The target was the N-terminal of MaoC-like dehydratase domain-containing protein.

Target sequence: MKPELLYSELEVGRTFEPFTFHLTETLVNEYRTALGVWPQSVEESESEGREIAPAGLWGIWGRQAYLRDYTMPGGGILVGQDMEFSAPVFVGDVLNVQATVIEKYENHERKYITIESTAKIDHKLTCGVVRVKAIWPR

Starting binder sequence: GRRHPGALLSMSMRVDPEGVFLTVSFRGPAIRQRATPAGVEEAIRFTRRMMRKYPRDSREYYYLFAALDSLRQLLYMLRQ

The two are predicted to dock like this:
């Protein structure tokens, strides 16, 4: 069983083990099938003759970056999410992802944590950033 | 919330005391809407209008489609 990721163990600047996220056709098809949301045409979803990766996958790799080796304690409350796009990402790309704790504070008895995950294409080109902010239960 | 240098598009959702808000920012200008079906539909209409201004092989089109795709997913989830 993976250990729980506890508030007391999260300090600003802590990093998590980097990992590789493969944007395969199979993964993309499974993702779209599960959500039931598809582009309205092939032409709409292509750029430079390549299929644009679903932006919702930012929420997937963004959380895997710190939940691959840990579990979230039950009772956490999502209070914000940011997604930044800084380079094109296509089906078939391979992303290198790493998370860092960037914010930790308490306010009115609530424990807040923000974790920022940064993705690079082929270890070189930063293509996206995801920040997840939540009230941590314990 | 710091914006990563070089980002051309950002999307954020926040829970404020006033409600849940969605912000879409493209190159500077931003659109802020309540995260309701009507607010998301308005953001979708704006995004589609902007997409018609750019060639499909441009970086601008790519970023606007990424926003459109995300907004459609959000709309679907809100209607469940």
């Amino acid at each position: 069983m993976k250990p729980e990721l506890l508030y007391s163990e999260l300090e600003v600047g802590r990093t998590f083990e980097p990992f590789t996220f493969h944007l395969t056709e199979t993964l993309v098809n499974e993702y779209r099938t599960a959500l039931g949301v598809w582009p309205q045409s092939v032409e709409e979803s292509e750029s430079e003759g390549r299929e644009i990766a679903p932006a919702g996958l930012w929420g997937i790799w963004g959380r895997q970056a710190y939940l691959r080796d840990y579990t979230m304690p039950g009772g956490g409350i999502l209070v914000g999410q940011d997604m930044e796009f800084s380079a094109p990402v296509f089906v078939g790309d391979v992303l290198n992802v790493q998370a860092t704790v960037i914010e930790k504070y308490e306010n009115h008895e609530r424990k807040y944590i923000t974790i920022e995950s940064t993705a690079k294409i082929d270890h070189k080109l930063t293509c996206g950033v995801v920040r997840v902010k939540a009230i941590w239960p314990r | 919330g710091r914006r990563h240098p070089g980002a051309l598009l950002s999307m954020s959702m926040r829970v404020d005391p006033e409600g849940v808000f969605l912000t879409v920012s493209f190159r500077g200008p931003a659109i802020r809407q309540r995260a309701t079906p009507a607010g998301v539909e308005e953001a979708i209409r704006f995004t589609r209008r902007m997409m018609r201004k750019y060639p499909r092989d441009s970086r601008e089109y790519y970023y606007l489609f990424a926003a459109l795709d995300s907004l459609r997913q959000l709309l679907y989830m809100l209607r469940q």

All structures and effects of sequence changes were inferred from computational predictions, not measured.

## Mutant 1

The starting binder, serving as the template (the best design so far), received Arg14→Ala and Gln73→Arg. Strand residue Arg14 had formed a salt bridge with target Asp82, while Gln73, in the second helix, had hydrogen-bonded to target Tyr31 and contacted Leu35 and Val37. The substitutions greatly reduced predicted affinity. Both polar links disappeared, and Arg73 retained only target Leu35; either loss could have been responsible.

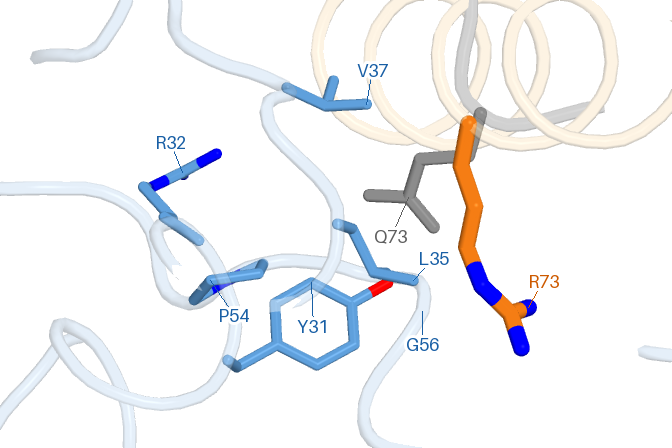
Gln73→Arg (old side chain gray, new orange) with target residues in blue, including Tyr31, Arg32 and Leu35. Only one of the repeated predictions is pictured each time, with dashes for its possible hydrogen bonds; a bond that most other predictions lack is treated as absent in the text.

## Mutant 2

Arg14→Ile replaced the partner of target Asp82, and Arg56→Asp replaced a loop residue hydrogen-bonded to target Glu43 and Ser47. Together they would probably compromise binding severely. The complex could not be modelled reliably, so new contacts were unknown, although an aspartate near target Glu43 and Glu44 might be repelled.

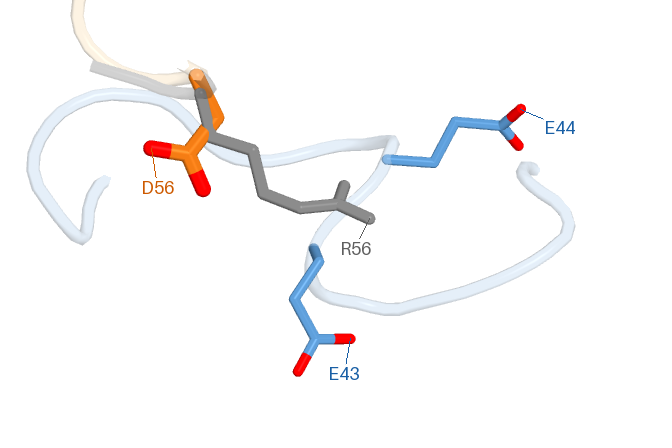
Arg56→Asp with target Glu43 and Glu44.

## Mutant 3

Ser12→Asp altered a strand residue lying against target Asp82, and Phe65→Trp enlarged a second-helix ring that contacted target Pro39, Glu44, Ser45 and Ile52. Predicted binding was far looser than the template's. Trp65 hydrogen-bonded to the target Glu44 backbone but lost Pro39, while Asp12 put negative charge beside Asp82. Repulsion and altered ring fit were both plausible causes.

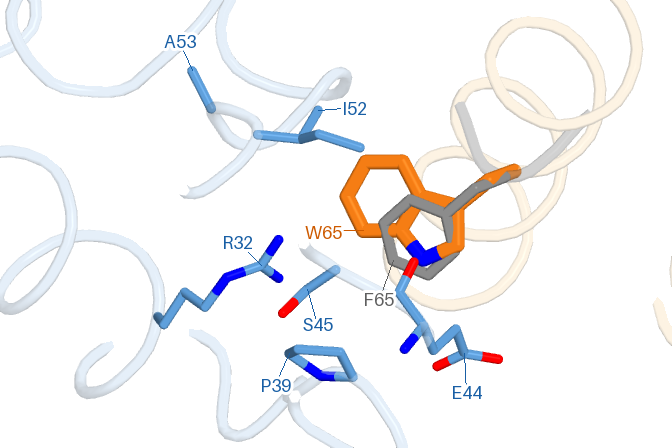
Phe65→Trp with target Pro39, Glu44, Ser45 and Ile52.

## Mutant 4

Arg14→Leu changed the partner of target Asp82 on its own. In the modelled complex, this mutant appeared a much weaker binder. Leu14 only grazed target Val79 and Gly80, suggesting that it gave up the polar link to Asp82 without compensating packing.

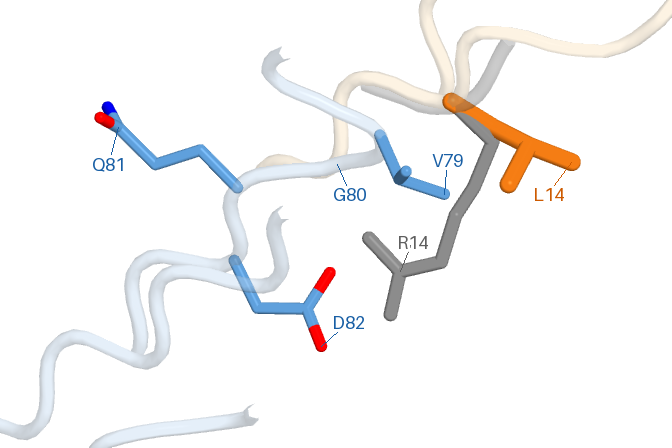
Arg14→Leu with target Val79, Gly80, Gln81 and Asp82.

## Mutant 5

Arg3→Tyr changed a loop residue at the fringe of target Glu84 and Arg131. Arg72→Phe replaced a second-helix residue that hydrogen-bonded to target Gln40 and formed a salt bridge with Glu44. The pair sharply lowered predicted affinity. Tyr3 stayed peripheral, and Phe72 contacted only target Val37. The lost polar links were a likely factor, though their effect was not isolated.

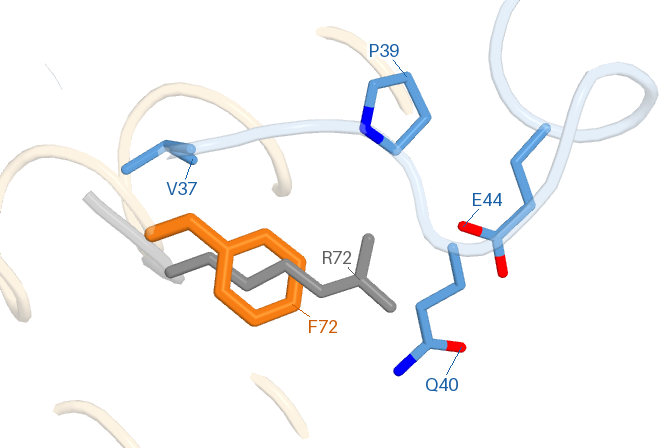
Arg72→Phe with target Val37, Pro39, Gln40 and Glu44.

## Mutant 6

Arg3→Lys preserved the charge of a residue that scarcely reached target Glu84 and Arg131. The substitution would probably impair binding. Lys3 was equally peripheral, and the contacts did not explain the decline.

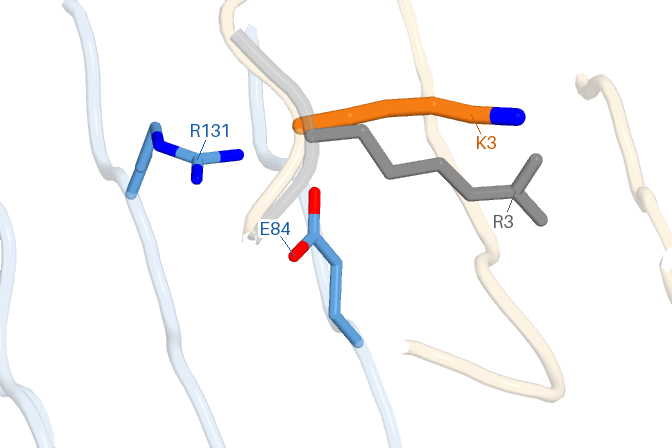
Arg3→Lys with target Glu84 and Arg131.

## Mutant 7

Arg48→Tyr, in the first helix, replaced a residue with a hydrogen bond to target Gln40 and a salt bridge to Glu44. Binding was predicted to be much looser than with the template. Tyr48 kept the hydrogen bond but could not form the salt bridge, suggesting that positive charge near this acidic part of the target helped.

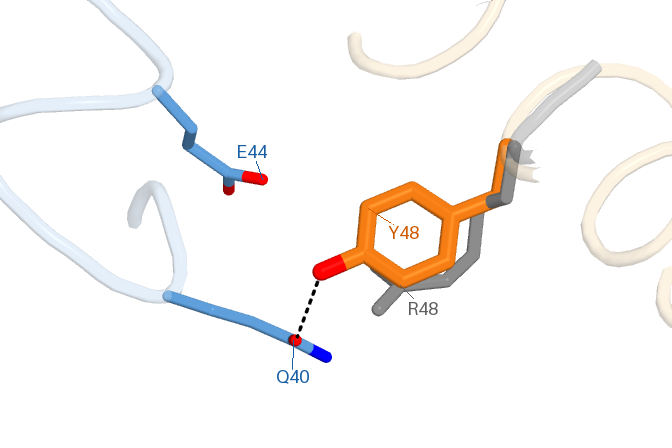
Arg48→Tyr with target Gln40 and Glu44.

## Mutant 8

Asp69→Ala shortened a second-helix residue that formed a salt bridge with target Arg32 and a hydrogen bond with the Ala55 backbone. The modelled mutant seemed a far weaker binder. Ala69 made neither interaction, and binder Arg48 also lost its bridge to target Glu44. The carboxylate probably helped position the helix against the target.

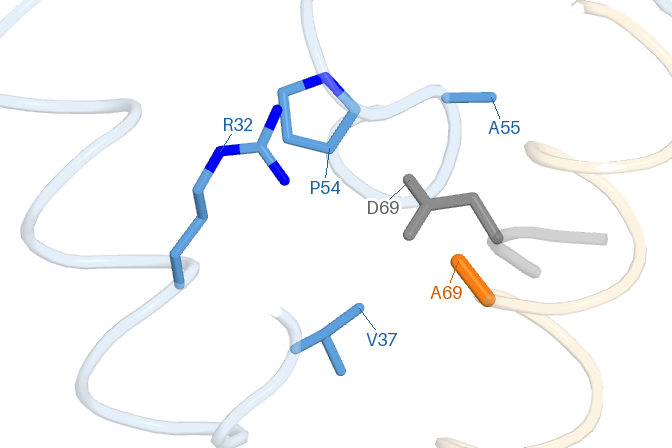
Asp69→Ala with target Arg32, Val37, Pro54 and Ala55.

## Mutant 9

Met13→Tyr changed a strand residue paired through its backbone with target Gln81, and Asp69→Val replaced the partner of target Arg32. The substitutions strongly reduced predicted affinity. No dependable binding arrangement emerged. Removing the charge at position 69 may have sufficed, as with alanine, leaving the effect of Tyr13 unknown.

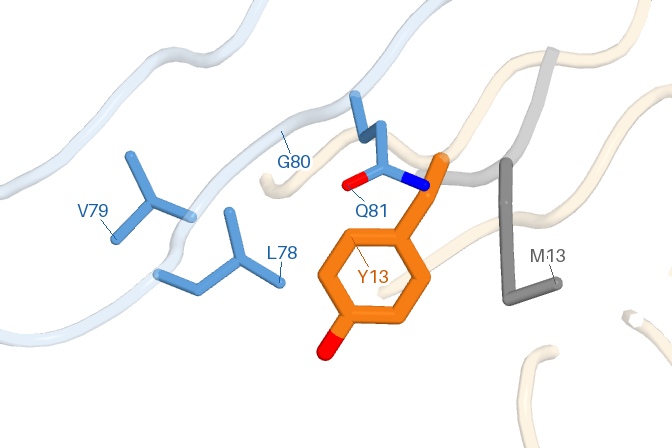
Met13→Tyr with target Leu78, Val79, Gly80 and Gln81.

## Mutant 10

Met11→Gln altered a strand residue that paired with the target Met83 backbone and lay against Met83 and Phe85. Arg56→Gln neutralized the loop residue contacting target Glu43 and Ser47. These changes would probably compromise binding. Gln11 kept the pairing but lost target Phe85, while Gln56 retained its hydrogen bonds and added one to the target Glu46 backbone. Reduced hydrophobic contact or the missing positive charge could have outweighed that addition.

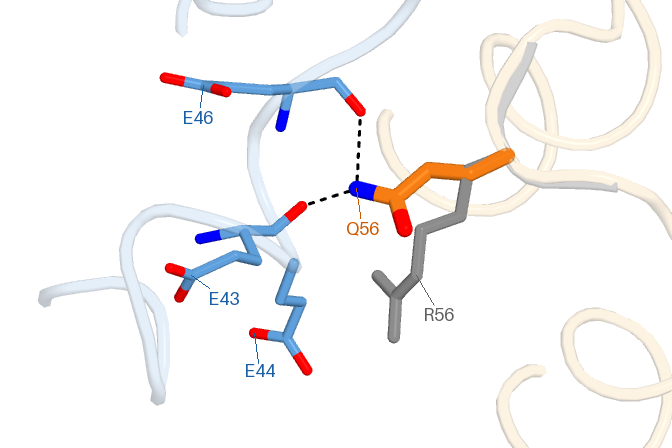
Arg56→Gln with target Glu43, Glu44 and Glu46.

## Mutant 11

Ser10→Glu changed a strand residue resting against target Glu84. Predicted binding was looser than the template's. Glu10 maintained the contact but brought like charges together, making repulsion the likely explanation.

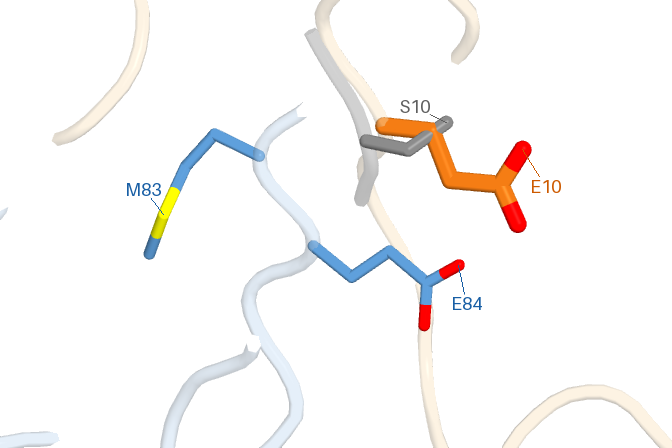
Ser10→Glu with target Met83 and Glu84.

## Mutant 12

Arg3→Phe, near target Glu84, was combined with Met13→Gly, at the position whose backbone paired with target Gln81. This mutant appeared a weaker binder in the model. Phe3 settled against target Glu84 and Gly13 preserved the pairing, but binder Arg48 lost its salt bridge. Glycine may have destabilized the strand, although the substitutions were not tested separately.

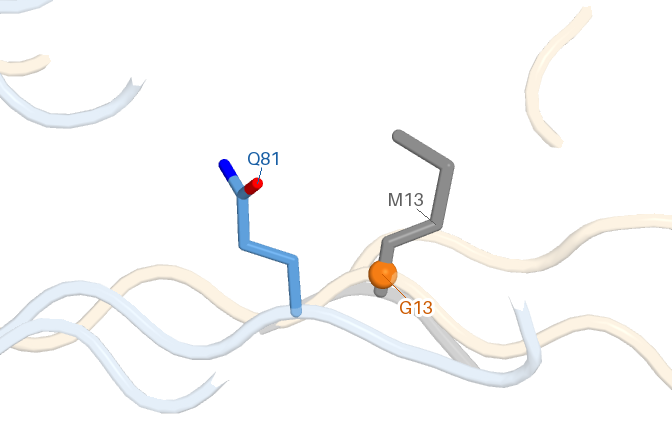
Met13→Gly with target Gln81.

## Mutant 13

Arg72→Val and Tyr76→Val shortened second-helix residues that had engaged target Gln40 and Glu44, and Leu35 and Val37, respectively. The pair greatly diminished predicted affinity. Val72 contacted only target Val37, and Val76 hardly reached its former partners. Lost polar links and hydrophobic coverage could both have contributed, as could valine's poor helix propensity.

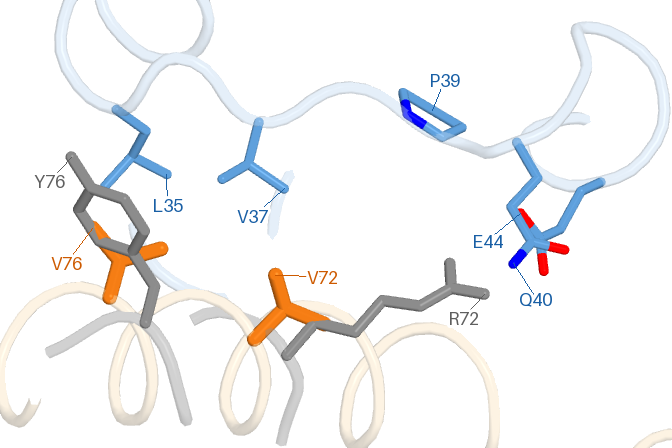
Arg72→Val and Tyr76→Val with target Leu35, Val37, Gln40 and Glu44.

## Mutant 14

Arg3→Leu, near target Glu84, accompanied Ala66→Pro, at a second-helix position touching target Phe85. These substitutions would probably leave binding essentially unchanged, and the template was retained. Leu3 contacted target Glu84 and Pro66 met Ile52, while binder Tyr62 exchanged target Val89 for Ser47. Gains and losses may have balanced, despite proline's tendency to disrupt helices.

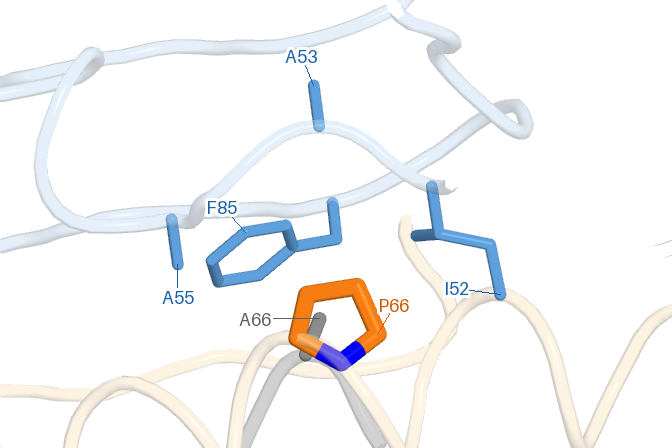
Ala66→Pro with target Ile52, Ala53, Ala55 and Phe85.

## Mutant 15

Arg14→Tyr replaced the partner of target Asp82, and Phe65→Lys replaced the ring lying against target Pro39, Glu44, Ser45 and Ile52. Predicted binding was far looser than the template's. Tyr14 extended along target Val79 to Asp82 and hydrogen-bonded to the latter, but Lys65 retained only Glu44, and binder Arg56 and Tyr61 lost hydrogen bonds. Disruption around position 65 seemed the likelier cause, though it was not isolated.

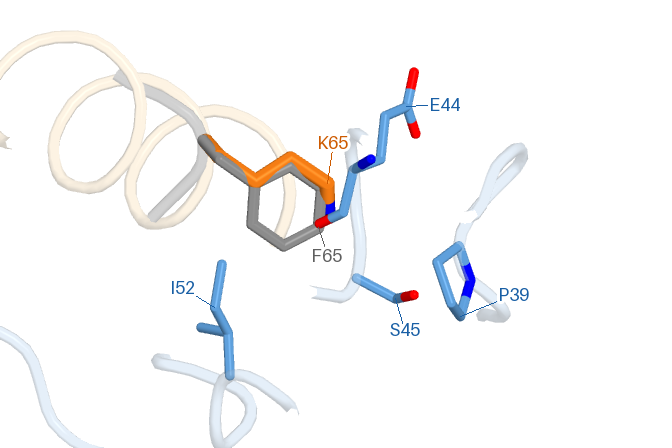
Phe65→Lys with target Pro39, Glu44, Ser45 and Ile52.

## Mutant 16

Gln73→Glu added negative charge to the residue that hydrogen-bonded to target Tyr31 and contacted Leu35 and Val37. The modelled mutant appeared a stronger binder and became the new template. Glu73 kept the hydrogen bond and the target Leu35 contact but gained no partners. Attraction to nearby target Arg32 may have helped, although this model showed no salt bridge between them.

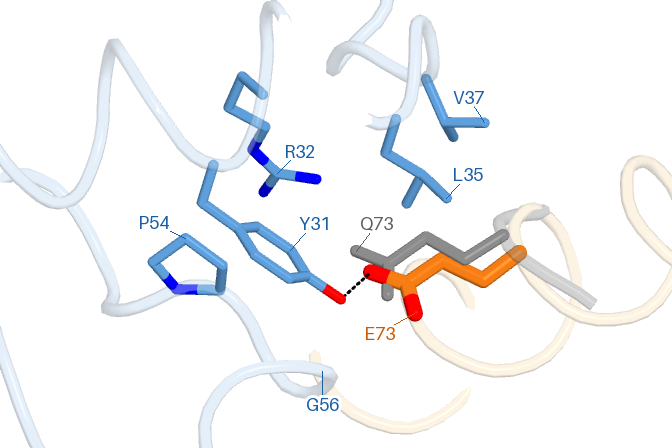
Gln73→Glu with target Tyr31, Arg32, Leu35 and Val37.

## Mutant 17

The Glu73 template received Met11→Lys, at the position paired with the target Met83 backbone, and Asp69→Asn, at the partner of target Arg32 and Ala55. The substitutions drastically reduced predicted affinity. The binder could not be placed with confidence. Losing the charge at position 69 again offered an explanation, but lysine may also have been ill suited to the hydrophobic target Met83 and Phe85.

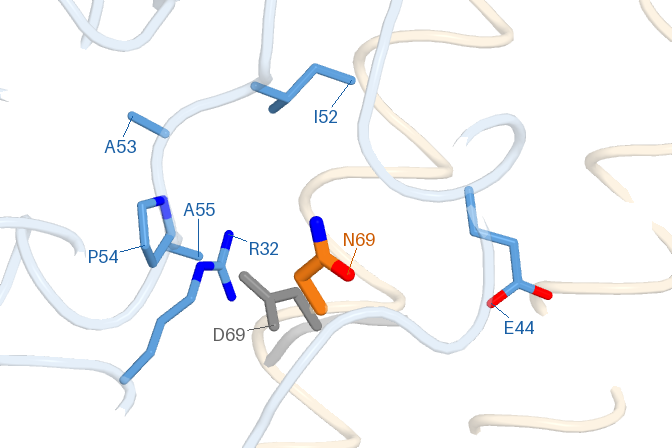
Asp69→Asn with target Arg32, Pro54 and Ala55.

## Mutant 18

Ala7→Arg lengthened a loop residue in contact with target Glu84. The substitution would probably weaken binding relative to the template. Arg7 formed a salt bridge with target Glu84, so the contacts did not account for the result.

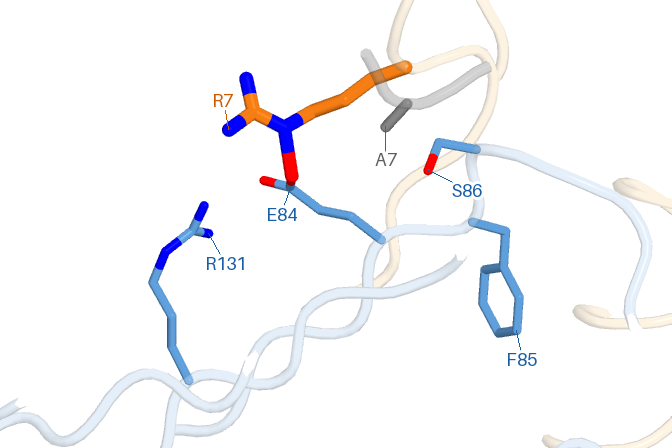
Ala7→Arg with target Glu84, Phe85, Ser86 and Arg131.

## Mutant 19

Arg14→Trp replaced the residue that touched target Gly80 and bridged to Asp82. Ser70→Tyr enlarged a second-helix residue that scarcely reached target Ala55, Met83 and Phe85. Predicted binding was tighter than the template's, and both substitutions were kept. Trp14 lay against target Val79, Gly80, Asp82 and Lys133 while hydrogen-bonding to Asp82, and Tyr70 reached target Gly56 and Met83. Broader packing probably outweighed the lost salt bridge and the hydrogen bonds lost by binder Arg48 and Asp69, but neither substitution could be credited individually.

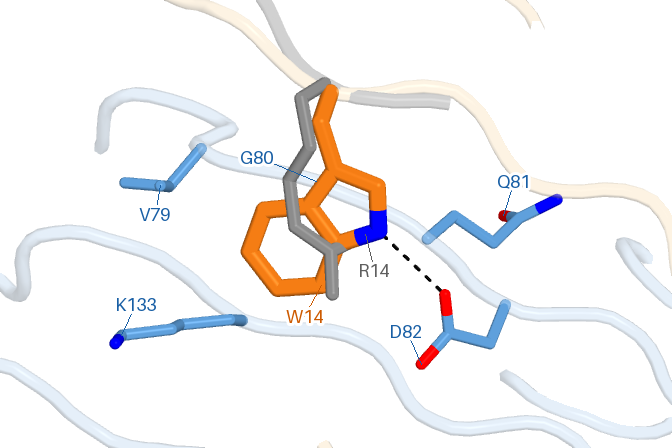
Arg14→Trp with target Val79, Gly80, Asp82 and Lys133.

## Resulting design

Mutant 19, carrying Arg14→Trp, Ser70→Tyr and Gln73→Glu, was the best design and was predicted to bind far better than the starting binder. Its interface was modelled with confidence and included a salt bridge between binder Glu73 and target Arg32.

Final binder sequence: GRRHPGALLSMSMWVDPEGVFLTVSFRGPAIRQRATPAGVEEAIRFTRRMMRKYPRDSREYYYLFAALDYLRELLYMLRQ

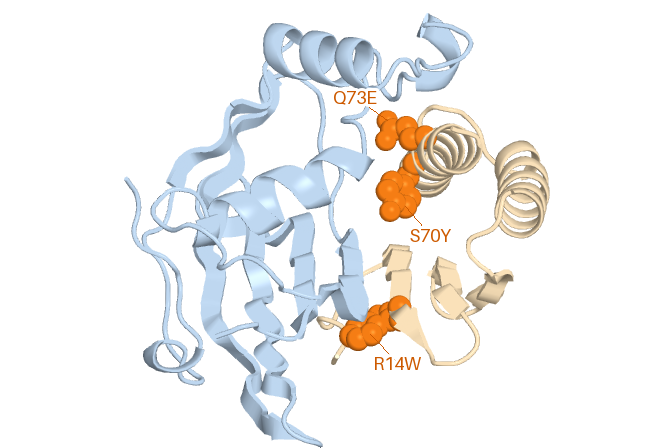
The final complex, with the target pale blue, the binder pale orange and the substituted side chains as orange spheres.

## Preferences of the target

The predictions favored a binder strand, residues 8 to 15, paired through its backbone with target Val79 to Phe85. Along it, they favored hydrophobic methionine at position 11 and a long side chain at 14 able to make a polar contact with target Asp82, either arginine or, alongside Tyr70, tryptophan.

On the second helix, they favored acidic Asp69 and Glu73 near target Arg32, and Arg72 facing target Gln40 and Glu44. Arg48 also helped there in the starting binder, though it made no contact in the final model. Aromatic residues supplied much of the packing: Tyr62 and Tyr63 against target Phe85 to Phe90, Phe65 against Pro39 and Ile52, Tyr70 against Gly56 and Met83, and Tyr76 against Val37. Evidence for these rings came only from combined substitutions or modelled contacts.

The predictions disfavored acidic residues facing target Glu84 and possibly Asp82, aliphatic residues at binder position 14, and removal of the charge at 69. Mutants replacing binder Arg56, Phe65 or Arg72 also fared worse, always with a second substitution present, and a new salt bridge, as with Arg7, did not by itself ensure better predicted binding.